# Substitutions in a nanobody against Csm2

Target, the CRISPR system Cms protein Csm2 from Enterococcus italicus: MELAKTKTGEMIDLNFARKVVEENKRVKDNRGRQEIVLFNGLTTSKLRNLLELINHVYTKVYNSDDTTLSEDVRDELEYLKVKFAYESGREPAVRTFIEKTYVDKLVDVVLKKNTKKIFLDYCKYFEALVAYAKFYRMGD

Starting nanobody, numbered sequentially along the chain: QLQLVESGGGLVQAGGSMRLSCAASGSLSGYITGWHRQAPGKQRELVAAILDDATKYDDSVKGRFTISRDNTKNTVYLQMNSLKVEDTAVYYCARIGGPFDGQDYWGQGTQVTVSS

Folding the sequences together gives this model.
Amino acid sequence: MELAKTKTGEMIDLNFARKVVEENKRVKDNRGRQEIVLFNGLTTSKLRNLLELINHVYTKVYNSDDTTLSEDVRDELEYLKVKFAYESGREPAVRTFIEKTYVDKLVDVVLKKNTKKIFLDYCKYFEALVAYAKFYRMGD
Amino acid sequence: QLQLVESGGGLVQAGGSMRLSCAASGSLSGYITGWHRQAPGKQRELVAAILDDATKYDDSVKGRFTISRDNTKNTVYLQMNSLKVEDTAVYYCARIGGPFDGQDYWGQGTQVTVSS
């Protein structure tokens, strides 16, 4: 998986997905209970809402026999960037998540390379982010 | 449908050791897997979880229990040392659903009884 590099030259891959979640994890004491806070307050509900935006496009591409992205899929990916910007404006925790993980900027990489493979790699990256976020919250 | 089968439970003296195994009929790679336990009259609680090489433990078992996984055998393990009577419970293996496969899978459970 070779999606892109960060500004510091780090590859954005499945190892980066783990690292960025770990780096944005904080332990908070709430009345004697240890609680995990991710991305300054990103809730499971908010993360699931972001995933739902991608899942629609994922189903179309996964079921396609084409090795490139259709115009319909490309239009939906352009609109996905608009949806990310909207959610970032509404919720500081969502903005932090999008900025730290590059999930909005990686859409531009997918559109530029225009392949089914790179889109599915983007989805695997997002899936890893969700898996690690869930993992670190298990058991509080 | 994925099947999970626990083994290795039984009766053990306090201070003793026991190893639980959970064999999966399919891949565990990329999924959170782990062990939960339920004592009589209590809610099921997380004991340990593993994702890739990351591990997480309940505070009550840290330093005594070790979770591990063998991907070539699709098996997850729980090594339990320095067992206490309070560790008595039914232990369940689980594979937690992912974003695109939301189904959680649970084993039938294995009884662990720690006698004083």

All structures and binding outcomes here are computed predictions, untested by experiment.

## Leucine in place of Ile50, valine in place of Phe100

Q: Binder Ile50 grazes target Phe135, while Phe100 in CDR3 lies against target Leu51, Asn55, Tyr58 and Glu127. Is this mutant predicted to be less sticky?

A: No, about equally sticky, so the start remains the running best. Leu50 still grazes Phe135, and Val100 reaches only Glu127, suggesting the ring is dispensable here.

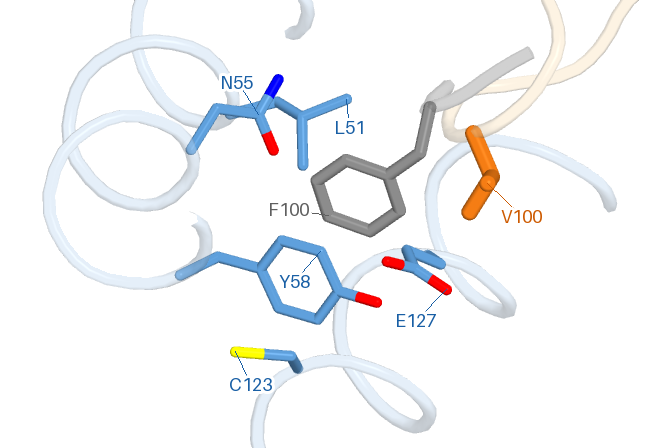
Valine (orange) in place of Phe100 (gray), near target Leu51, Asn55, Tyr58 and Glu127 (blue). In every panel, a dashed line is a polar contact in that particular model; only those that persist from model to model count as bonds in the text.

## Phenylalanine in place of Leu51

Q: Binder Leu51 in CDR2 rests on target Ala131, Tyr132 and Phe135. Would phenylalanine make the modelled complex more or less stable?

A: About equally stable, and it is not kept. The ring meets the same partners, but binder Asp52 loses its hydrogen bond to Tyr132, perhaps cancelling any gain.

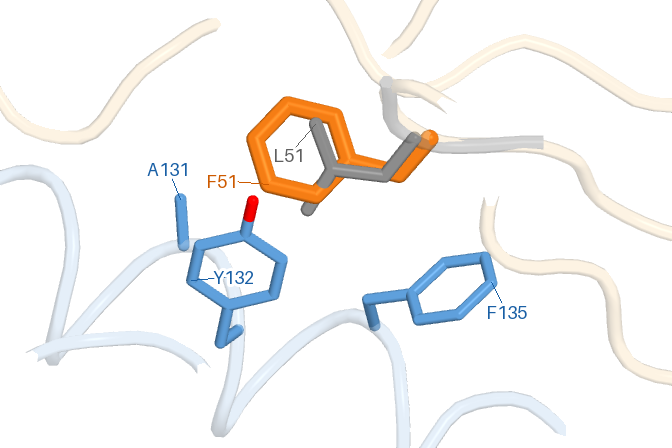
Phenylalanine in place of Leu51, near target Ala131, Tyr132 and Phe135.

## Glutamate in place of both Asp53 and Ala54

Q: In CDR2, Asp53 forms a salt bridge with target Arg18, and Ala54 touches target Phe135. True or false: this mutant is predicted to bind less well than the running best.

A: False; predicted binding is similar, and neither substitution stays. Glu53 makes no steady contact, but Glu54 takes over the bridge, which probably compensates.

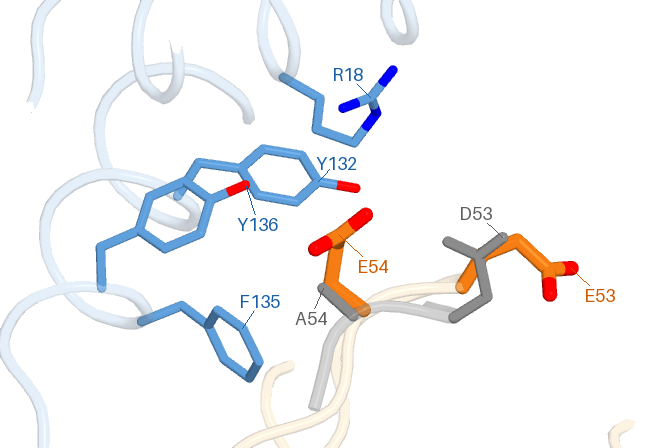
Glutamate in place of Asp53 and Ala54, near target Arg18 and Phe135.

## Tyrosine in place of Leu51, leucine in place of Asp53

Q: Binder Leu51 covers target Ala131, Tyr132 and Phe135, and Asp53 pairs with target Arg18. Does predicted stickiness drop?

A: No, it holds, and the running best stands. Tyr51 covers the same patch, while Leu53 has no steady partner, so the bridge appears expendable here.

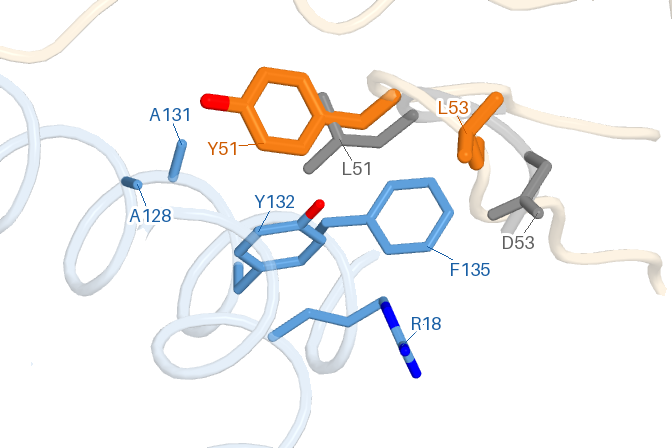
Tyrosine in place of Leu51 and leucine in place of Asp53, near target Arg18 and Tyr132.

## Serine in place of Ala49, valine in place of Asp52, phenylalanine in place of Lys56

Q: In CDR2, Ala49 touches target Phe135 and Met138. Asp52 hydrogen-bonds to target Tyr132, and Lys56 to the target backbone at Tyr136 and Met138. Would this complex be more or less stable?

A: Less stable, by prediction, and the mutant is dropped. Ser49 and Val52 only brush the target. Phe56 meets target Phe135 and Gly139, but its ring cannot supply lysine's hydrogen bonds, one plausible cause.

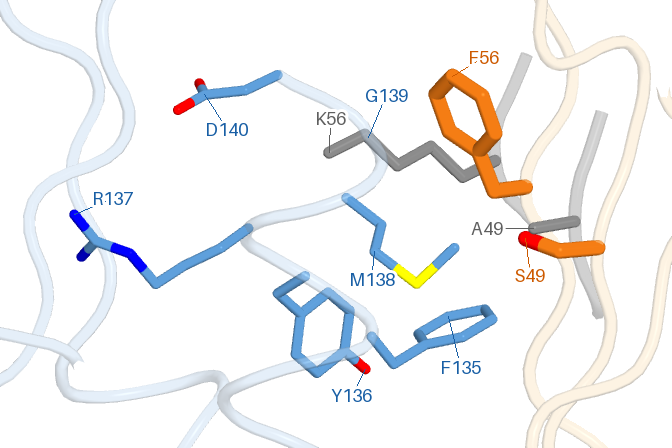
Phenylalanine in place of Lys56 and serine in place of Ala49, near target Phe135, Tyr136 and Met138.

## Valine in place of Ala49, isoleucine in place of Asp52, glutamate in place of Gly97

Q: Binder Ala49 meets target Phe135 and Met138, Asp52 bonds to target Tyr132, and the Gly97 backbone in CDR3 hydrogen-bonds to target Lys134. True or false: predicted binding weakens.

A: False; it is about level, and nothing is kept. Val49 touches Phe135, Ile52 leans on Tyr132 and Glu97 forms a salt bridge with Lys134, apparently offsetting the lost bonds.

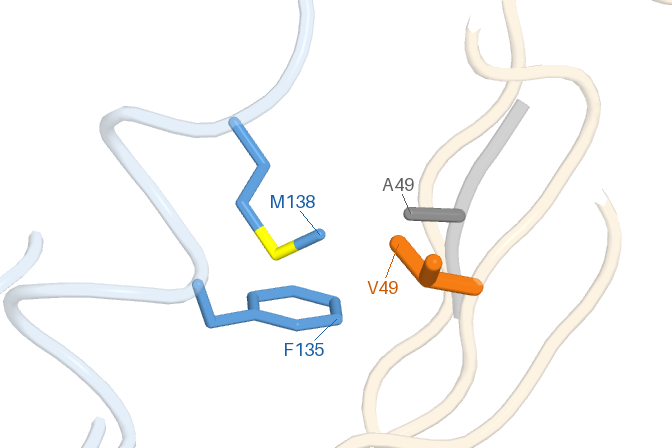
Valine in place of Ala49, near target Phe135 and Met138.

## Tyrosine in place of Ile50, glutamate in place of both Ala54 and Gly97

Q: Binder Ile50 and Ala54 border target Phe135, and Gly97 bonds to target Lys134. Is this mutant expected to be less sticky?

A: Yes, and it is discarded. Tyr50 only grazes Phe135, and Glu54 takes target Arg18 from Asp53 and bonds to target Tyr136. Glu97 has no steady contact this time, so losing Lys134 may contribute.

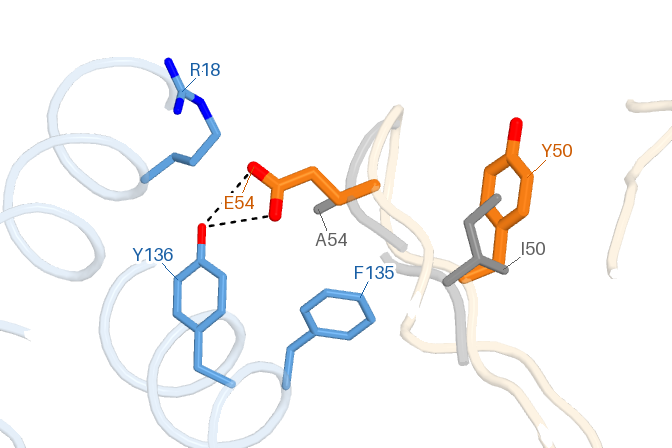
Glutamate in place of Ala54 and tyrosine in place of Ile50, near target Arg18, Phe135 and Tyr136.

## Phenylalanine in place of Leu51, proline in place of Asp52, glutamate in place of Ala54

Q: These CDR2 residues contact the target helix at Ala131, Tyr132 and Phe135. Would the mutant complex be more or less stable?

A: It is predicted to be far less stable and is rejected. No reliable binding arrangement emerges, so contacts cannot explain why. Proline may distort the loop, since the other substitutions are each tolerated in earlier mutants.

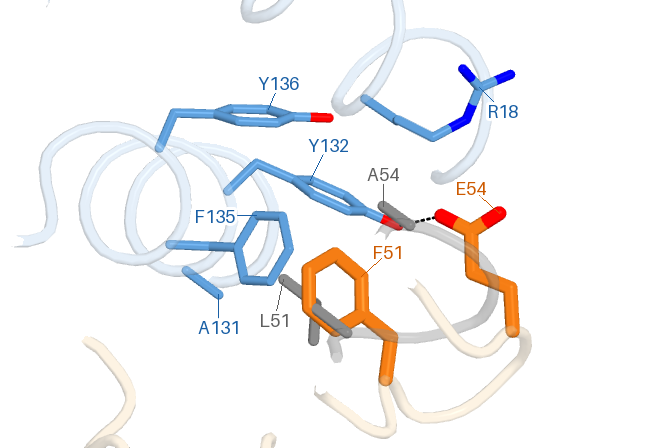
Phenylalanine in place of Leu51 and glutamate in place of Ala54, with target Arg18, Tyr132 and Phe135.

## Tyrosine in place of Ala49

Q: Binder Ala49 sits against target Phe135 and Met138. True or false: with tyrosine, predicted binding falls below the running best.

A: True, so alanine stays. Tyr49 keeps only Met138, binder framework residue Leu46 loses Met138, and Lys56 loses its bond to target Tyr136. The ring is probably too bulky.

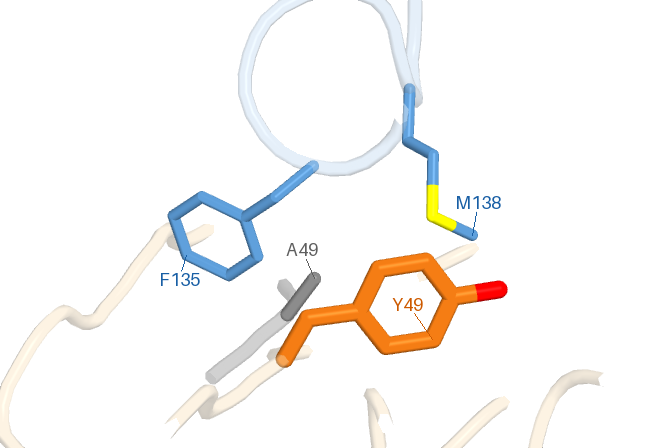
Tyrosine in place of Ala49, near target Phe135 and Met138.

## Leucine in place of both Ala54 and Gly98, alanine in place of Pro99

Q: Binder Ala54 touches target Phe135. In CDR3, Gly98 has no steady partner, and Pro99 meets target Leu51, Glu127 and Val130. Does the binder become less sticky?

A: No, it is predicted to be far stickier and becomes the running best. Leu54 spans target Arg18, Tyr132 and Phe135, Leu98 reaches target Glu127 and Ala131, and Ala99 keeps proline's partners. Binder Phe100 gains a backbone hydrogen bond to Glu127. Added nonpolar contact and a freer backbone may both help, but no substitution can be credited alone.

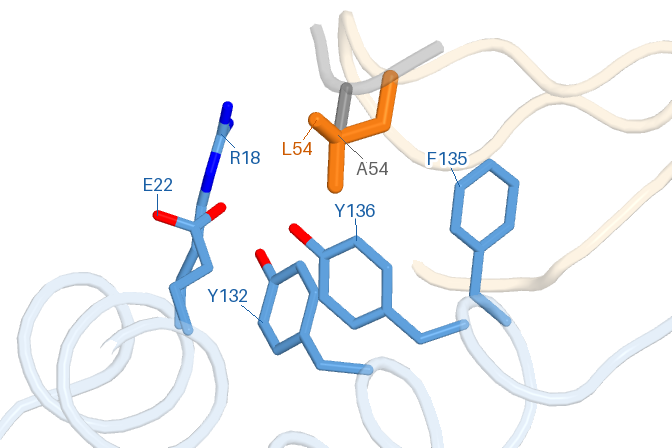
Leucine in place of Ala54, near target Arg18, Tyr132 and Phe135.

## Glutamate in place of Asp52, leucine in place of Ile96

Q: Binder Asp52 hydrogen-bonds to target Tyr132, and Ile96 in CDR3 now only skims target Lys134 and Met138. Would the modelled complex be more or less stable?

A: Slightly more stable, and both substitutions carry forward. Leu96 settles against Lys134 and Met138, although Glu52 merely brushes Tyr132 and binder Gly97 loses its hydrogen bond. Leucine's shape may fit better.

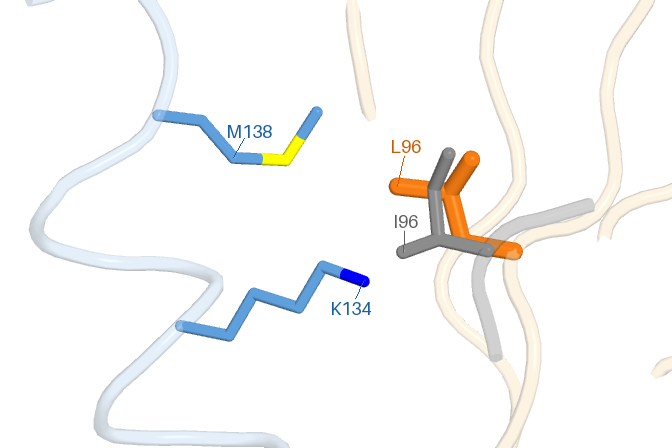
Leucine in place of Ile96, near target Lys134 and Met138.

## Aspartate in place of Glu52, valine in place of Leu54

Q: Binder Glu52 brushes target Tyr132, and Leu54 covers target Arg18, Tyr132, Phe135 and Tyr136. True or false: this mutant is predicted to bind less well.

A: False; it roughly matches the running best, which stays. Val54 loses Tyr132 while Asp52 regains its hydrogen bond there, plausibly an even trade.

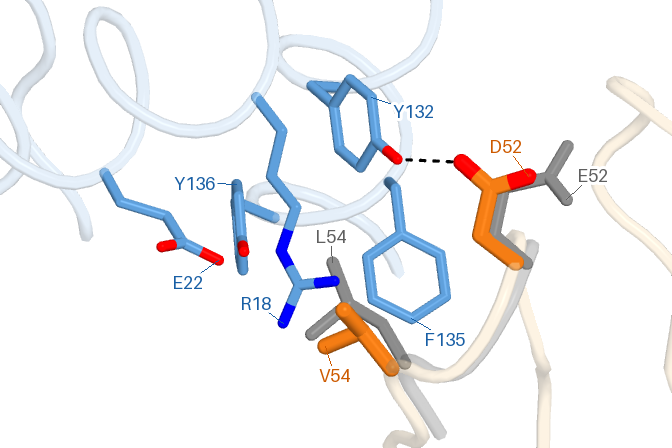
Valine in place of Leu54 and aspartate in place of Glu52, near target Arg18, Tyr132 and Phe135.

## Phenylalanine in place of Leu51, alongside Glu52 and Leu54

Q: Binder Leu51 still rests on target Ala131, Tyr132 and Phe135. With its changed neighbours, does phenylalanine make the binder less sticky?

A: No, it is predicted to be slightly stickier and becomes the running best. Phe51 keeps those partners, while Glu52 gains a salt bridge with target Arg18 and a hydrogen bond to Tyr132. This substitution is neutral in the starting design, so its value probably depends on neighbours such as the longer Glu52.

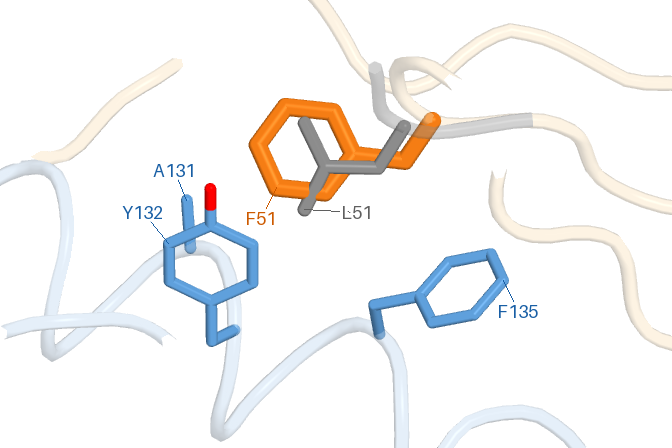
Phenylalanine in place of Leu51, beside target Ala131, Tyr132 and Phe135.

## Valine in place of Thr33, leucine in place of Phe51, glycine in place of Glu52

Q: Thr33 in CDR1 has no steady target contact. Binder Phe51 covers target Ala131, Tyr132 and Phe135, and Glu52 holds target Arg18 and Tyr132. Would predicted stability rise or fall?

A: It falls, and the running best stands. Val33 and Gly52 make no steady contact, while Leu51 keeps the ring's partners. Binder Asp53 also releases Arg18, so lost polar contacts are a likely cause.

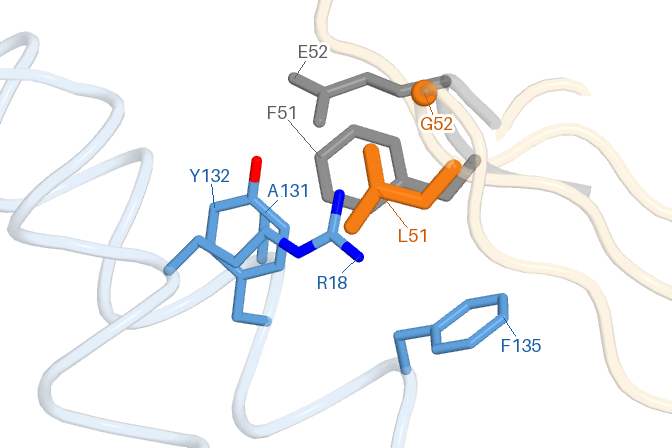
Leucine in place of Phe51 and glycine in place of Glu52, near target Arg18 and Tyr132.

## Valine in place of both Thr33 and Leu54, glycine in place of Glu52

Q: Binder Thr33 lacks a target partner, while Glu52 and Leu54 both meet target Arg18 and Tyr132. True or false: predicted binding weakens.

A: True, and the mutant is dropped. Val54 misses Tyr132, Gly52 has no steady contact, and binder Asp53 again loses Arg18. Phe51 is retained, which points toward glycine, though neither valine is ruled out.

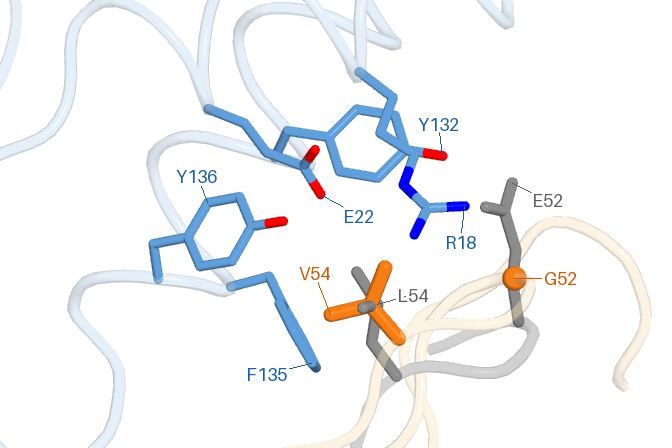
Valine in place of Leu54 and glycine in place of Glu52, near target Arg18 and Tyr132.

## What Csm2 wants from a binder

The overall best carries Phe51, Glu52, Leu54, Leu96, Leu98 and Ala99, and is predicted to bind far better than the start, with a confidently modelled interface: QLQLVESGGGLVQAGGSMRLSCAASGSLSGYITGWHRQAPGKQRELVAAIFEDLTKYDDSVKGRFTISRDNTKNTVYLQMNSLKVEDTAVYYCARLGLAFDGQDYWGQGTQVTVSS

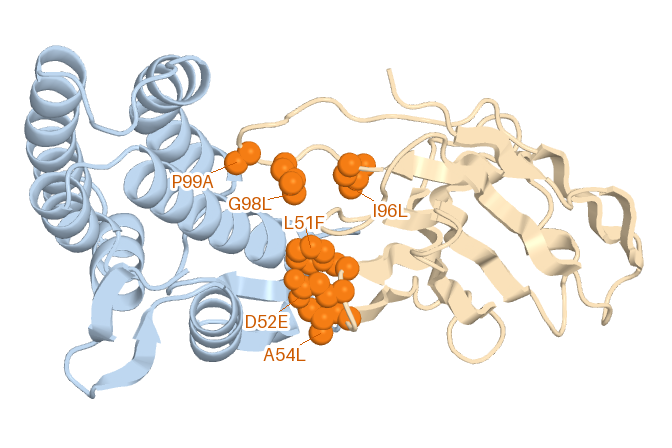
The final complex, with the target pale blue, the binder pale orange and the substituted side chains as orange spheres.

The predictions favor nonpolar cover along the target helix from Glu127 to Phe135: phenylalanine at binder position 51, leucines at 54, 96 and 98, and alanine at 99, though most arrive in groups. Binder Ile32 and Leu46 flank target Met138, and Phe100 reaches the helix bearing target Tyr58.

They also favor acidic side chains at binder positions 52 and 53 facing target Arg18, and Lys56 bonding to the target backbone. They disfavor a bulky ring at binder position 49 and, less certainly, proline or glycine at 52 and phenylalanine at 56.